# A nanobody interface with a fimbrial-type adhesion domain

A site made largely of nonpolar and small side chains offers a binder few charges to pair with. Recognition must rely heavily on shape and on the main chain, whose polar groups need partners once water is displaced. The strands and loops considered here, on a fimbrial-type adhesion domain-containing protein from *Comamonas kerstersii*, pose this problem to a nanobody. Every structure and binding effect below is computed, and none has been measured.

Target sequence: MLPSVAQSDLAGGVGNTAGETKFTIEVTGCTPSQTAESFKTVFSAVGPVTTNGNLDNTSANGATGVSLQLFDDAANQAMPLSNGPAEASPFTLEANSSSTSATYTVRYYSESTAPTVGPVSGAVMYAVRYE

Starting nanobody: DVQLVESGGGSVQAGGSLRLSCAASGRTSSILIFAWFRQAPGKEREFVVAISRFTGSTSYADSVKGRFTISVDNAKDTVYLQMNSLKPEDTAVYYCAAVAAAPSGLHTVDYWGLGTQVTVSS

Modelled complex:
Amino acid sequence: MLPSVAQSDLAGGVGNTAGETKFTIEVTGCTPSQTAESFKTVFSAVGPVTTNGNLDNTSANGATGVSLQLFDDAANQAMPLSNGPAEASPFTLEANSSSTSATYTVRYYSESTAPTVGPVSGAVMYAVRYE
Amino acid sequence: DVQLVESGGGSVQAGGSLRLSCAASGRTSSILIFAWFRQAPGKEREFVVAISRFTGSTSYADSVKGRFTISVDNAKDTVYLQMNSLKPEDTAVYYCAAVAAAPSGLHTVDYWGLGTQVTVSS
Repeated sequence: MLPSVAQSDLAGGVGNTAGETKFTIEVTGCTPSQTAESFKTVFSAVGPVTTNGNLDNTSANGATGVSLQLFDDAANQAMPLSNGPAEASPFTLEANSSSTSATYTVRYYSESTAPTVGPVSGAVMYAVRYE
Repeated sequence: DVQLVESGGGSVQAGGSLRLSCAASGRTSSILIFAWFRQAPGKEREFVVAISRFTGSTSYADSVKGRFTISVDNAKDTVYLQMNSLKPEDTAVYYCAAVAAAPSGLHTVDYWGLGTQVTVSS
């Protein structure tokens, strides 16, 4: 869950961010091998995407001018979804391990200079692939 | 719990039309997004279209834009997919999906239907 933030934290311009929150995707039940394996996560939006590539707000009676942006901490870059699925930076299953994980950030993003108050929700589907 | 039941699948010639329905039952009041996904033989399940239940905003995969239209009847908790100008590439099992969420946050699909087959022959 992202924290509550003040309207003033996002007001005054497009592209302001707040409420950075980490989330983790775990990969378990892997067959161990003698060599490390490389994976990548592919994110697809489930719902509308803004022109800035962010998850548009789907909350009933929710905030206007605010979206959720996916951020790839390892690459220090946003993961825009406007051109279909976004591929995140690869991550590693260590040799002889049966599980691994990757951590990403989601944050509020201002889509207008004067966003309103209210809840903000968005949805993704992800898949983890061998690289 | 929410149950999603698809109907309306079948076989059609290329260029034809089909209309899929997905009836939601159970604790449907928390559903924010209805979506359709599809899975062709030997391929991963892919996003087709979603509708935000309360805002009415839609998102379509590029491969179906202009040909497919999603709509929702909130009184019946039923979502529809009108598929026009069908191509053999649209052949797949079509799954209804729902995102049910607490206020504020990043969510994933919570509920899946069992799917309905669509076959488009050339």

Residues are numbered sequentially along each chain, not by an antibody scheme. All changes are in the binder, and each candidate is compared with its parent, the best design up to that point.

## CDR2 and the tip of CDR3

The first candidate is A50D/S59T. In CDR2, A50 grazes target V46 and G47, while S59 lies against G47 and hydrogen-bonds to its backbone. Predicted binding is weaker, and the starting design is kept. No reliable pose emerges; a carboxylate beside valine may be costly to bury, but the two changes cannot be separated.

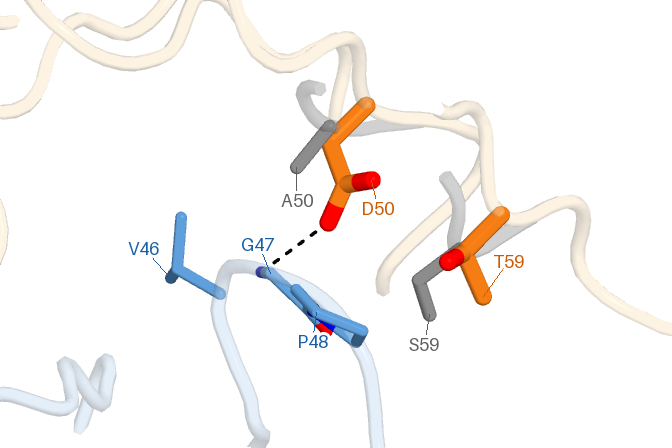
A50D/S59T beside target V46, G47 and P48, with old side chains gray, new ones orange and target residues blue. These views use one predicted model apiece and draw its polar contacts as dashes; only those that persist from model to model count as bonds in the text.

S59R changes that same partner of target G47 by itself. It ranks higher and becomes the parent. Arginine hydrogen-bonds to the backbone of target A45 as well as G47, and lies along A45, G47, P48 and V49. Its length and multiple donors probably suit a stretch of exposed carbonyls.

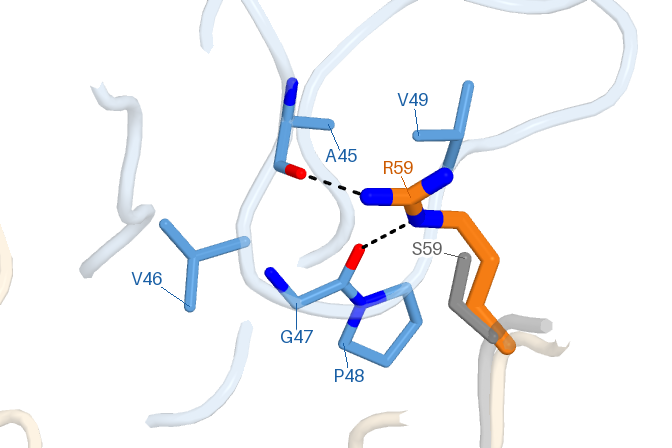
S59R with target residues A45 through V49.

L106E replaces a CDR3 leucine nestled among target F23, L70, V106 and V124. The predicted effect is strongly negative, so leucine stays. The complex cannot be modelled with confidence, plausibly because this nonpolar pocket offers nothing to compensate a buried charge.

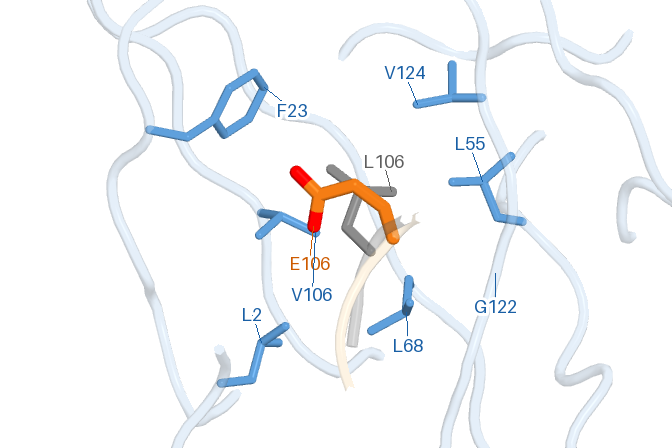
L106E among target F23, L68, V106 and V124.

Next comes I33N/S52Y/T58I. I33, in CDR1, touches target G47 and T58; S52 touches target P48 and T58; and the binder's own T58 brushes P48. The calculation strongly disfavors the set, which is dropped. With no dependable pose, lost isoleucine packing and crowding by tyrosine are only possible explanations.

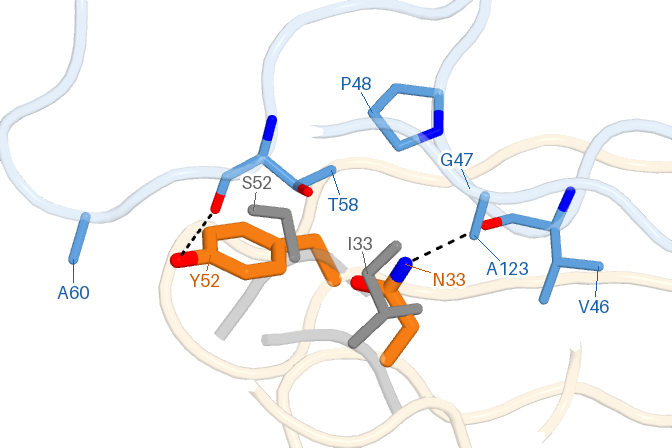
I33N and S52Y near target G47, P48 and T58.

F54H exchanges the CDR2 ring resting on target A60. Predicted binding is stronger, and the change is carried forward. Histidine keeps the same contact, so the contacts do not explain the gain, though a more polar ring may suit a partly exposed position.

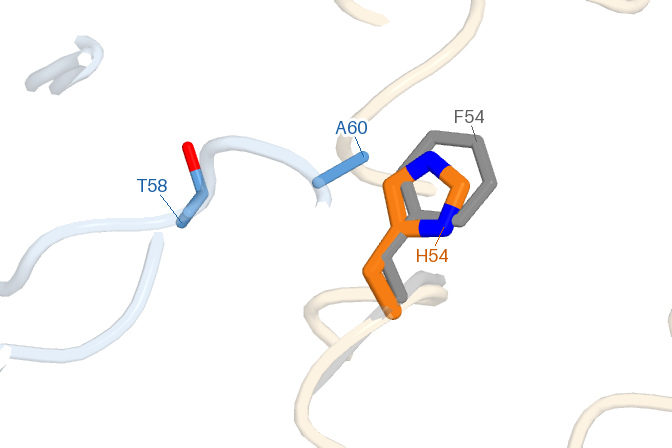
F54H beside target T58 and A60.

## The flanks of CDR3

D110M alters an aspartate with no persistent target contact. The candidate ranks lower and is set aside. Methionine reaches target V46 and M125, but the pose shifts: binder S52 leaves target T58, V99 leaves target A123, and S104 loses its hydrogen bond to target V120. These losses may outweigh the added packing.

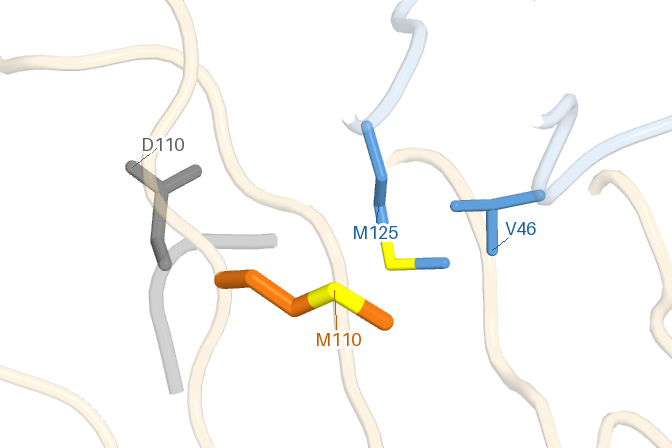
D110M with target V46 and M125.

V99I enlarges a valine that rests on target A123. Predicted binding is much weaker, and valine is retained. Isoleucine adds contact with target V46, yet binder T108 loses its hydrogen bond to the target V124 backbone, and I33 and R59 give up some packing. The extra methylene may wedge the surfaces apart.

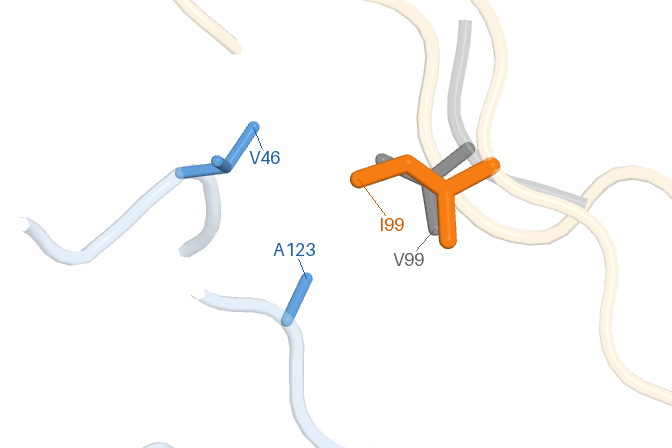
V99I with target V46 and A123.

S104T/T108I changes two hydroxyl-bearing residues: S104 touches target V120 and bonds to its backbone, and T108 bonds to the backbone of target V124. The pair ranks far below the parent and is discarded. Its pose is uncertain. Isoleucine cannot make a side-chain hydrogen bond, and threonine adds branching, but neither is isolated as the cause.

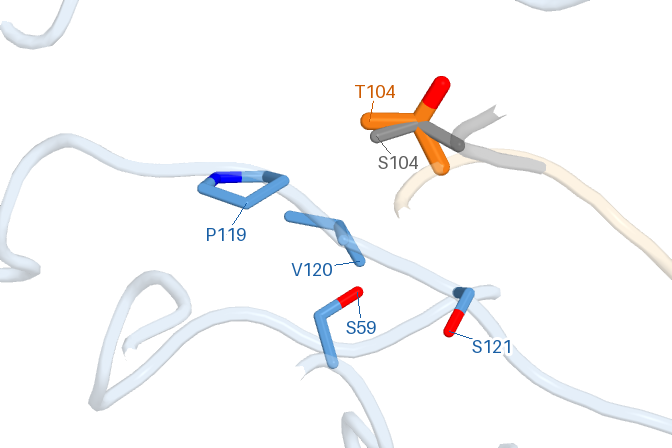
S104T near target S59, P119, V120 and S121.

T108Y alone replaces the threonine bonded to target V124. Its predicted effect is negative, leaving the parent in place. Tyrosine lies against target V124 and Y126 without making that bond, and the bond from binder S104 to target V120 also disappears. Added surface apparently fails to repay the lost polar contacts.

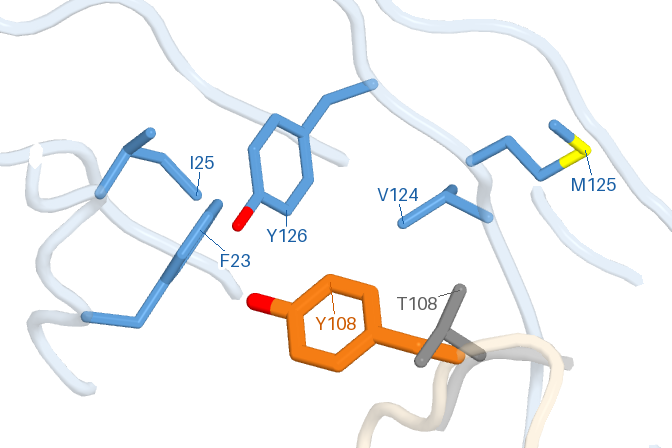
T108Y near target V124, M125 and Y126.

## CDR1 and the CDR3 main chain

L32T shortens a CDR1 residue that only skims target T58 and S121. The calculation favors it, making it the new parent. Threonine retains just a light touch on T58; the benefit may come from exposing less nonpolar surface, though the contacts give no clear reason.

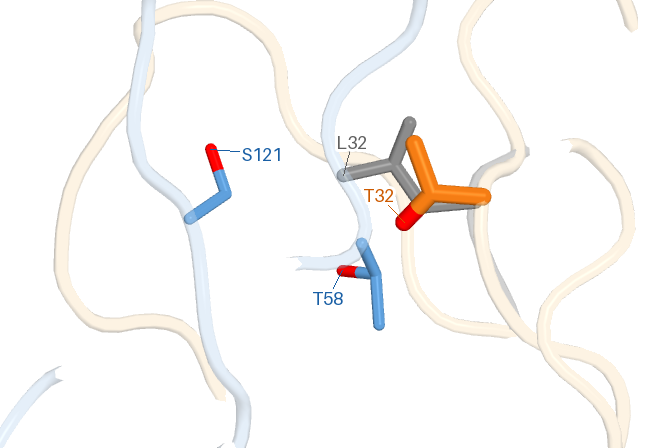
L32T beside target T58 and S121.

A102S/D110M changes two CDR3 residues, neither in steady contact with the target. Predicted binding is stronger, and both are adopted. S102 grazes target S121, while M110 again meets target V46 and M125, this time without the earlier losses. Since D110M alone was disfavored in an earlier parent, its value seems to depend on context, perhaps on S102 or T32.

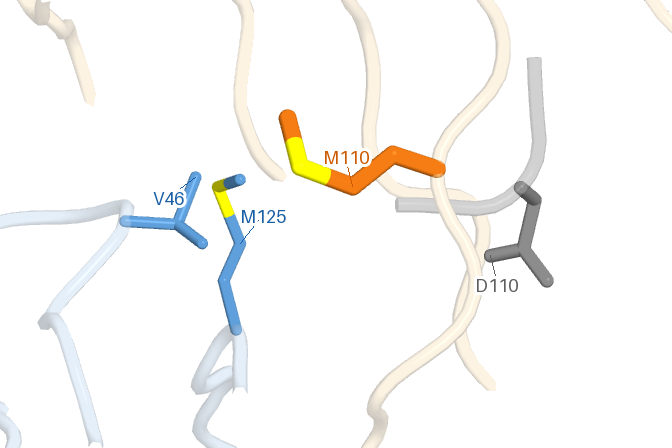
D110M against target V46 and M125.

In T32V/G105S, the threonine lightly touches target T58, and the glycine pairs its backbone with target V120 and G122. This candidate ranks much lower and is not kept. Valine sits against T58, serine preserves the pairing, and binder S104 gains backbone bonds to target L2 and V120, although binder S52 leaves target T58. The contacts hardly account for so large a drop; strain from replacing glycine is one possibility.

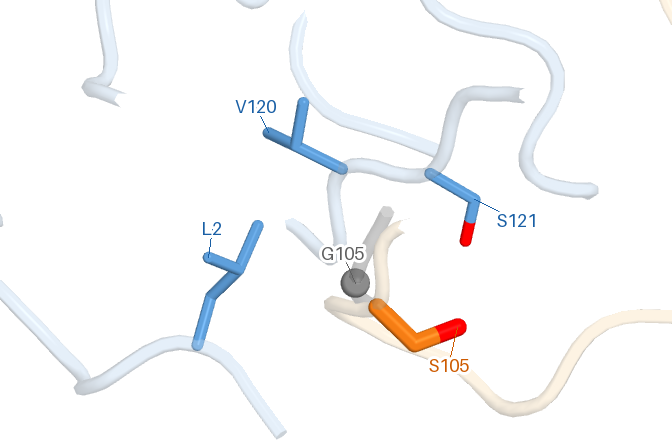
G105S near target L2, V120 and S121.

H107S removes a histidine that hydrogen-bonds to target S121 and pairs its backbone with target G122 and V124. Predicted binding is essentially unchanged, and the parent stands. Serine loses the S121 bond but keeps the pairing, with small rearrangements elsewhere. This position probably contributes chiefly through its main chain.

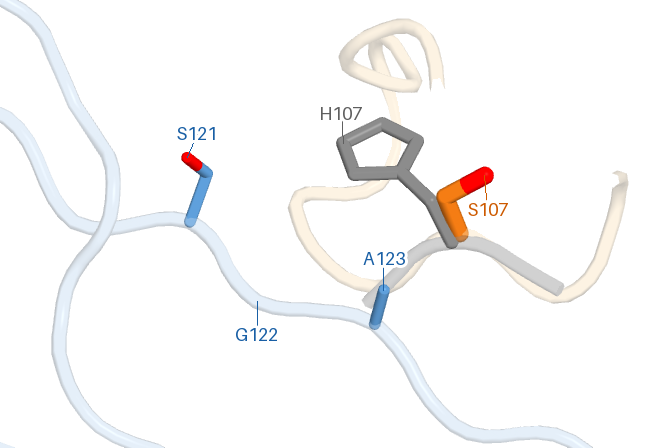
H107S alongside target S121, G122 and A123.

## The rim and the nonpolar pocket

S52A/S57K/P103H spans two loops. S52 contacts target P48 and T58, S57 contacts P48, and the P103 backbone hydrogen-bonds to target S59. The predicted effect is positive, and all three pass into the parent. Alanine keeps the serine's contacts, lysine stays on P48 while forming a salt bridge with target D56, and histidine now lies against target M1. The charge pair is an attractive explanation, but no single change can be credited.

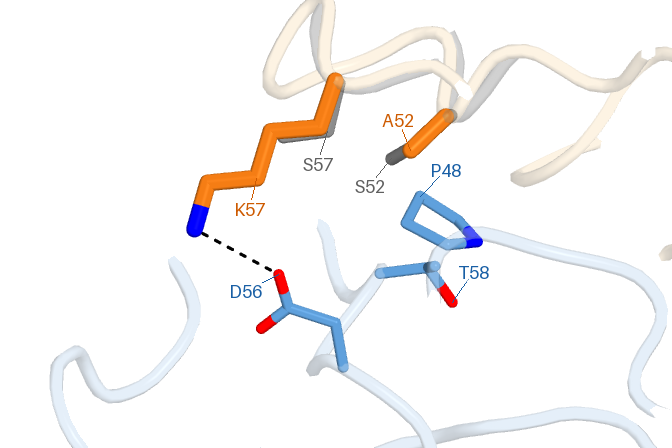
S52A and S57K with target P48, D56 and T58.

L106A trims the leucine, which in this parent contacts target F23, V106 and V124. Predicted binding falls sharply, and the change is rejected. Alanine merely brushes target M1, while binder T32 and H103 lose their packing and G105 loses its bond to target V120. Leucine thus appears both to fill the pocket and to hold the surrounding loop in place.

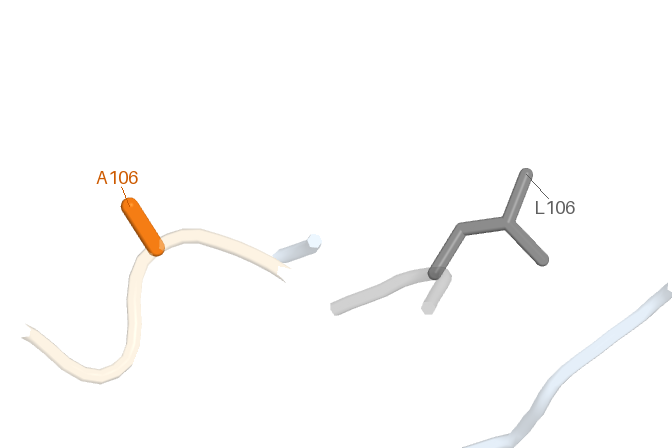
L106A, with the old binder laid onto the new pose and no target residue near enough to draw.

V99I/L106G combines a larger residue at the valine, now touching target V46 and A123, with removal of the side chain that meets target F23, V106 and V124. It is heavily disfavored by the calculation and goes no further. Isoleucine touches only V46, glycine scarcely reaches target M1, and the losses at binder T32, H103 and G105 recur despite new packing elsewhere. The resemblance to L106A suggests that the vacated pocket is at least partly responsible.

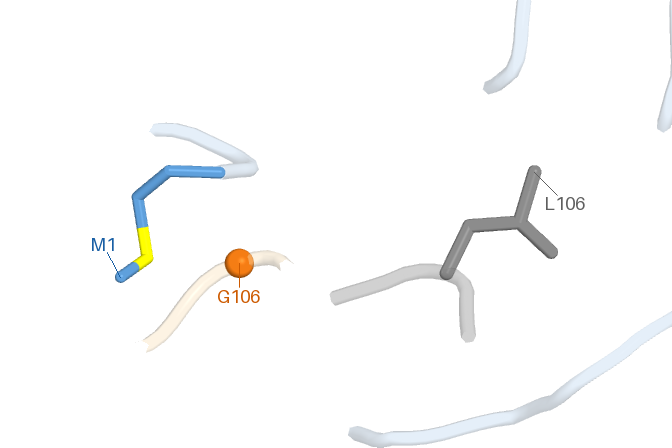
L106G near target M1, with the old binder laid onto the new pose.

A50L/L106H replaces the alanine grazing target V46 and G47 and the leucine against target F23, V106 and V124. It ranks far lower, so the parent is unchanged. No trustworthy pose is found. A polar ring may fit the pocket poorly, and leucine may crowd position 50, but their effects are not separable.

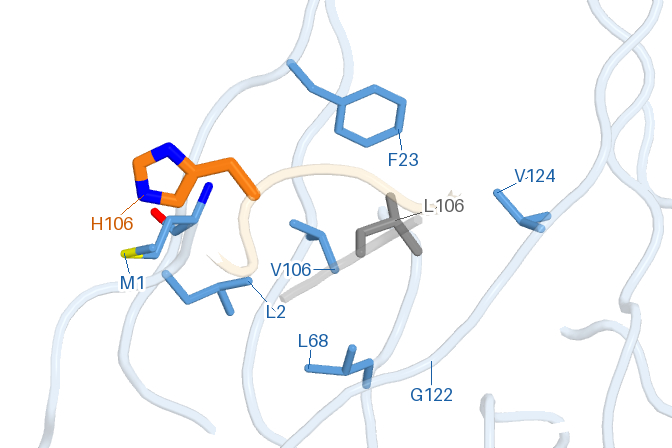
L106H near target F23, L68, V106 and V124, with the variant laid onto the parent's pose.

## The interface as a whole

The best design carries L32T/S52A/F54H/S57K/S59R/A102S/P103H/D110M. It ranks far above the start, and its interface is predicted with confidence.

Final nanobody: DVQLVESGGGSVQAGGSLRLSCAASGRTSSITIFAWFRQAPGKEREFVVAIARHTGKTRYADSVKGRFTISVDNAKDTVYLQMNSLKPEDTAVYYCAAVAASHSGLHTVMYWGLGTQVTVSS

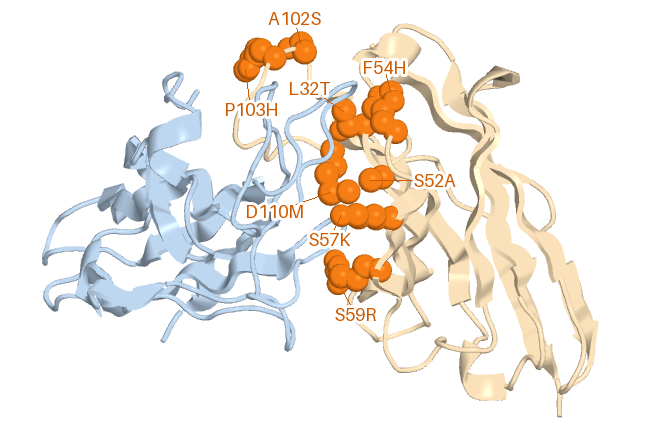
The final complex, with the target pale blue, the binder pale orange and side chains that differ from the start as orange spheres.

The predictions favor an aliphatic anchor, leucine at binder position 106, in the pocket formed by target F23, V106 and V124. Around it, binder residues 105 and 107 pair their backbones with target V120, G122 and V124. Glycine is the safer choice at 105, whereas 107 accepts histidine or serine. Nearby, valine is preferred to isoleucine at 99, and threonine to tyrosine at 108.

In CDR2, the calculation favors arginine at 59, donating hydrogen bonds to the target backbone from A45 to G47. It also prefers histidine at 54 and, in CDR1, threonine at 32. Lysine at 57 opposite target D56, alanine at 52 and methionine at 110 against target V46 and M125 are supported only in combinations. In the framework, F37 against target M125 and the salt bridge from E44 to target R129 persist, though neither is varied.

On these predictions, a binder should avoid charged or very small residues at the anchor, and should avoid added bulk that buys nonpolar contact at the expense of hydrogen bonds to the target's main chain.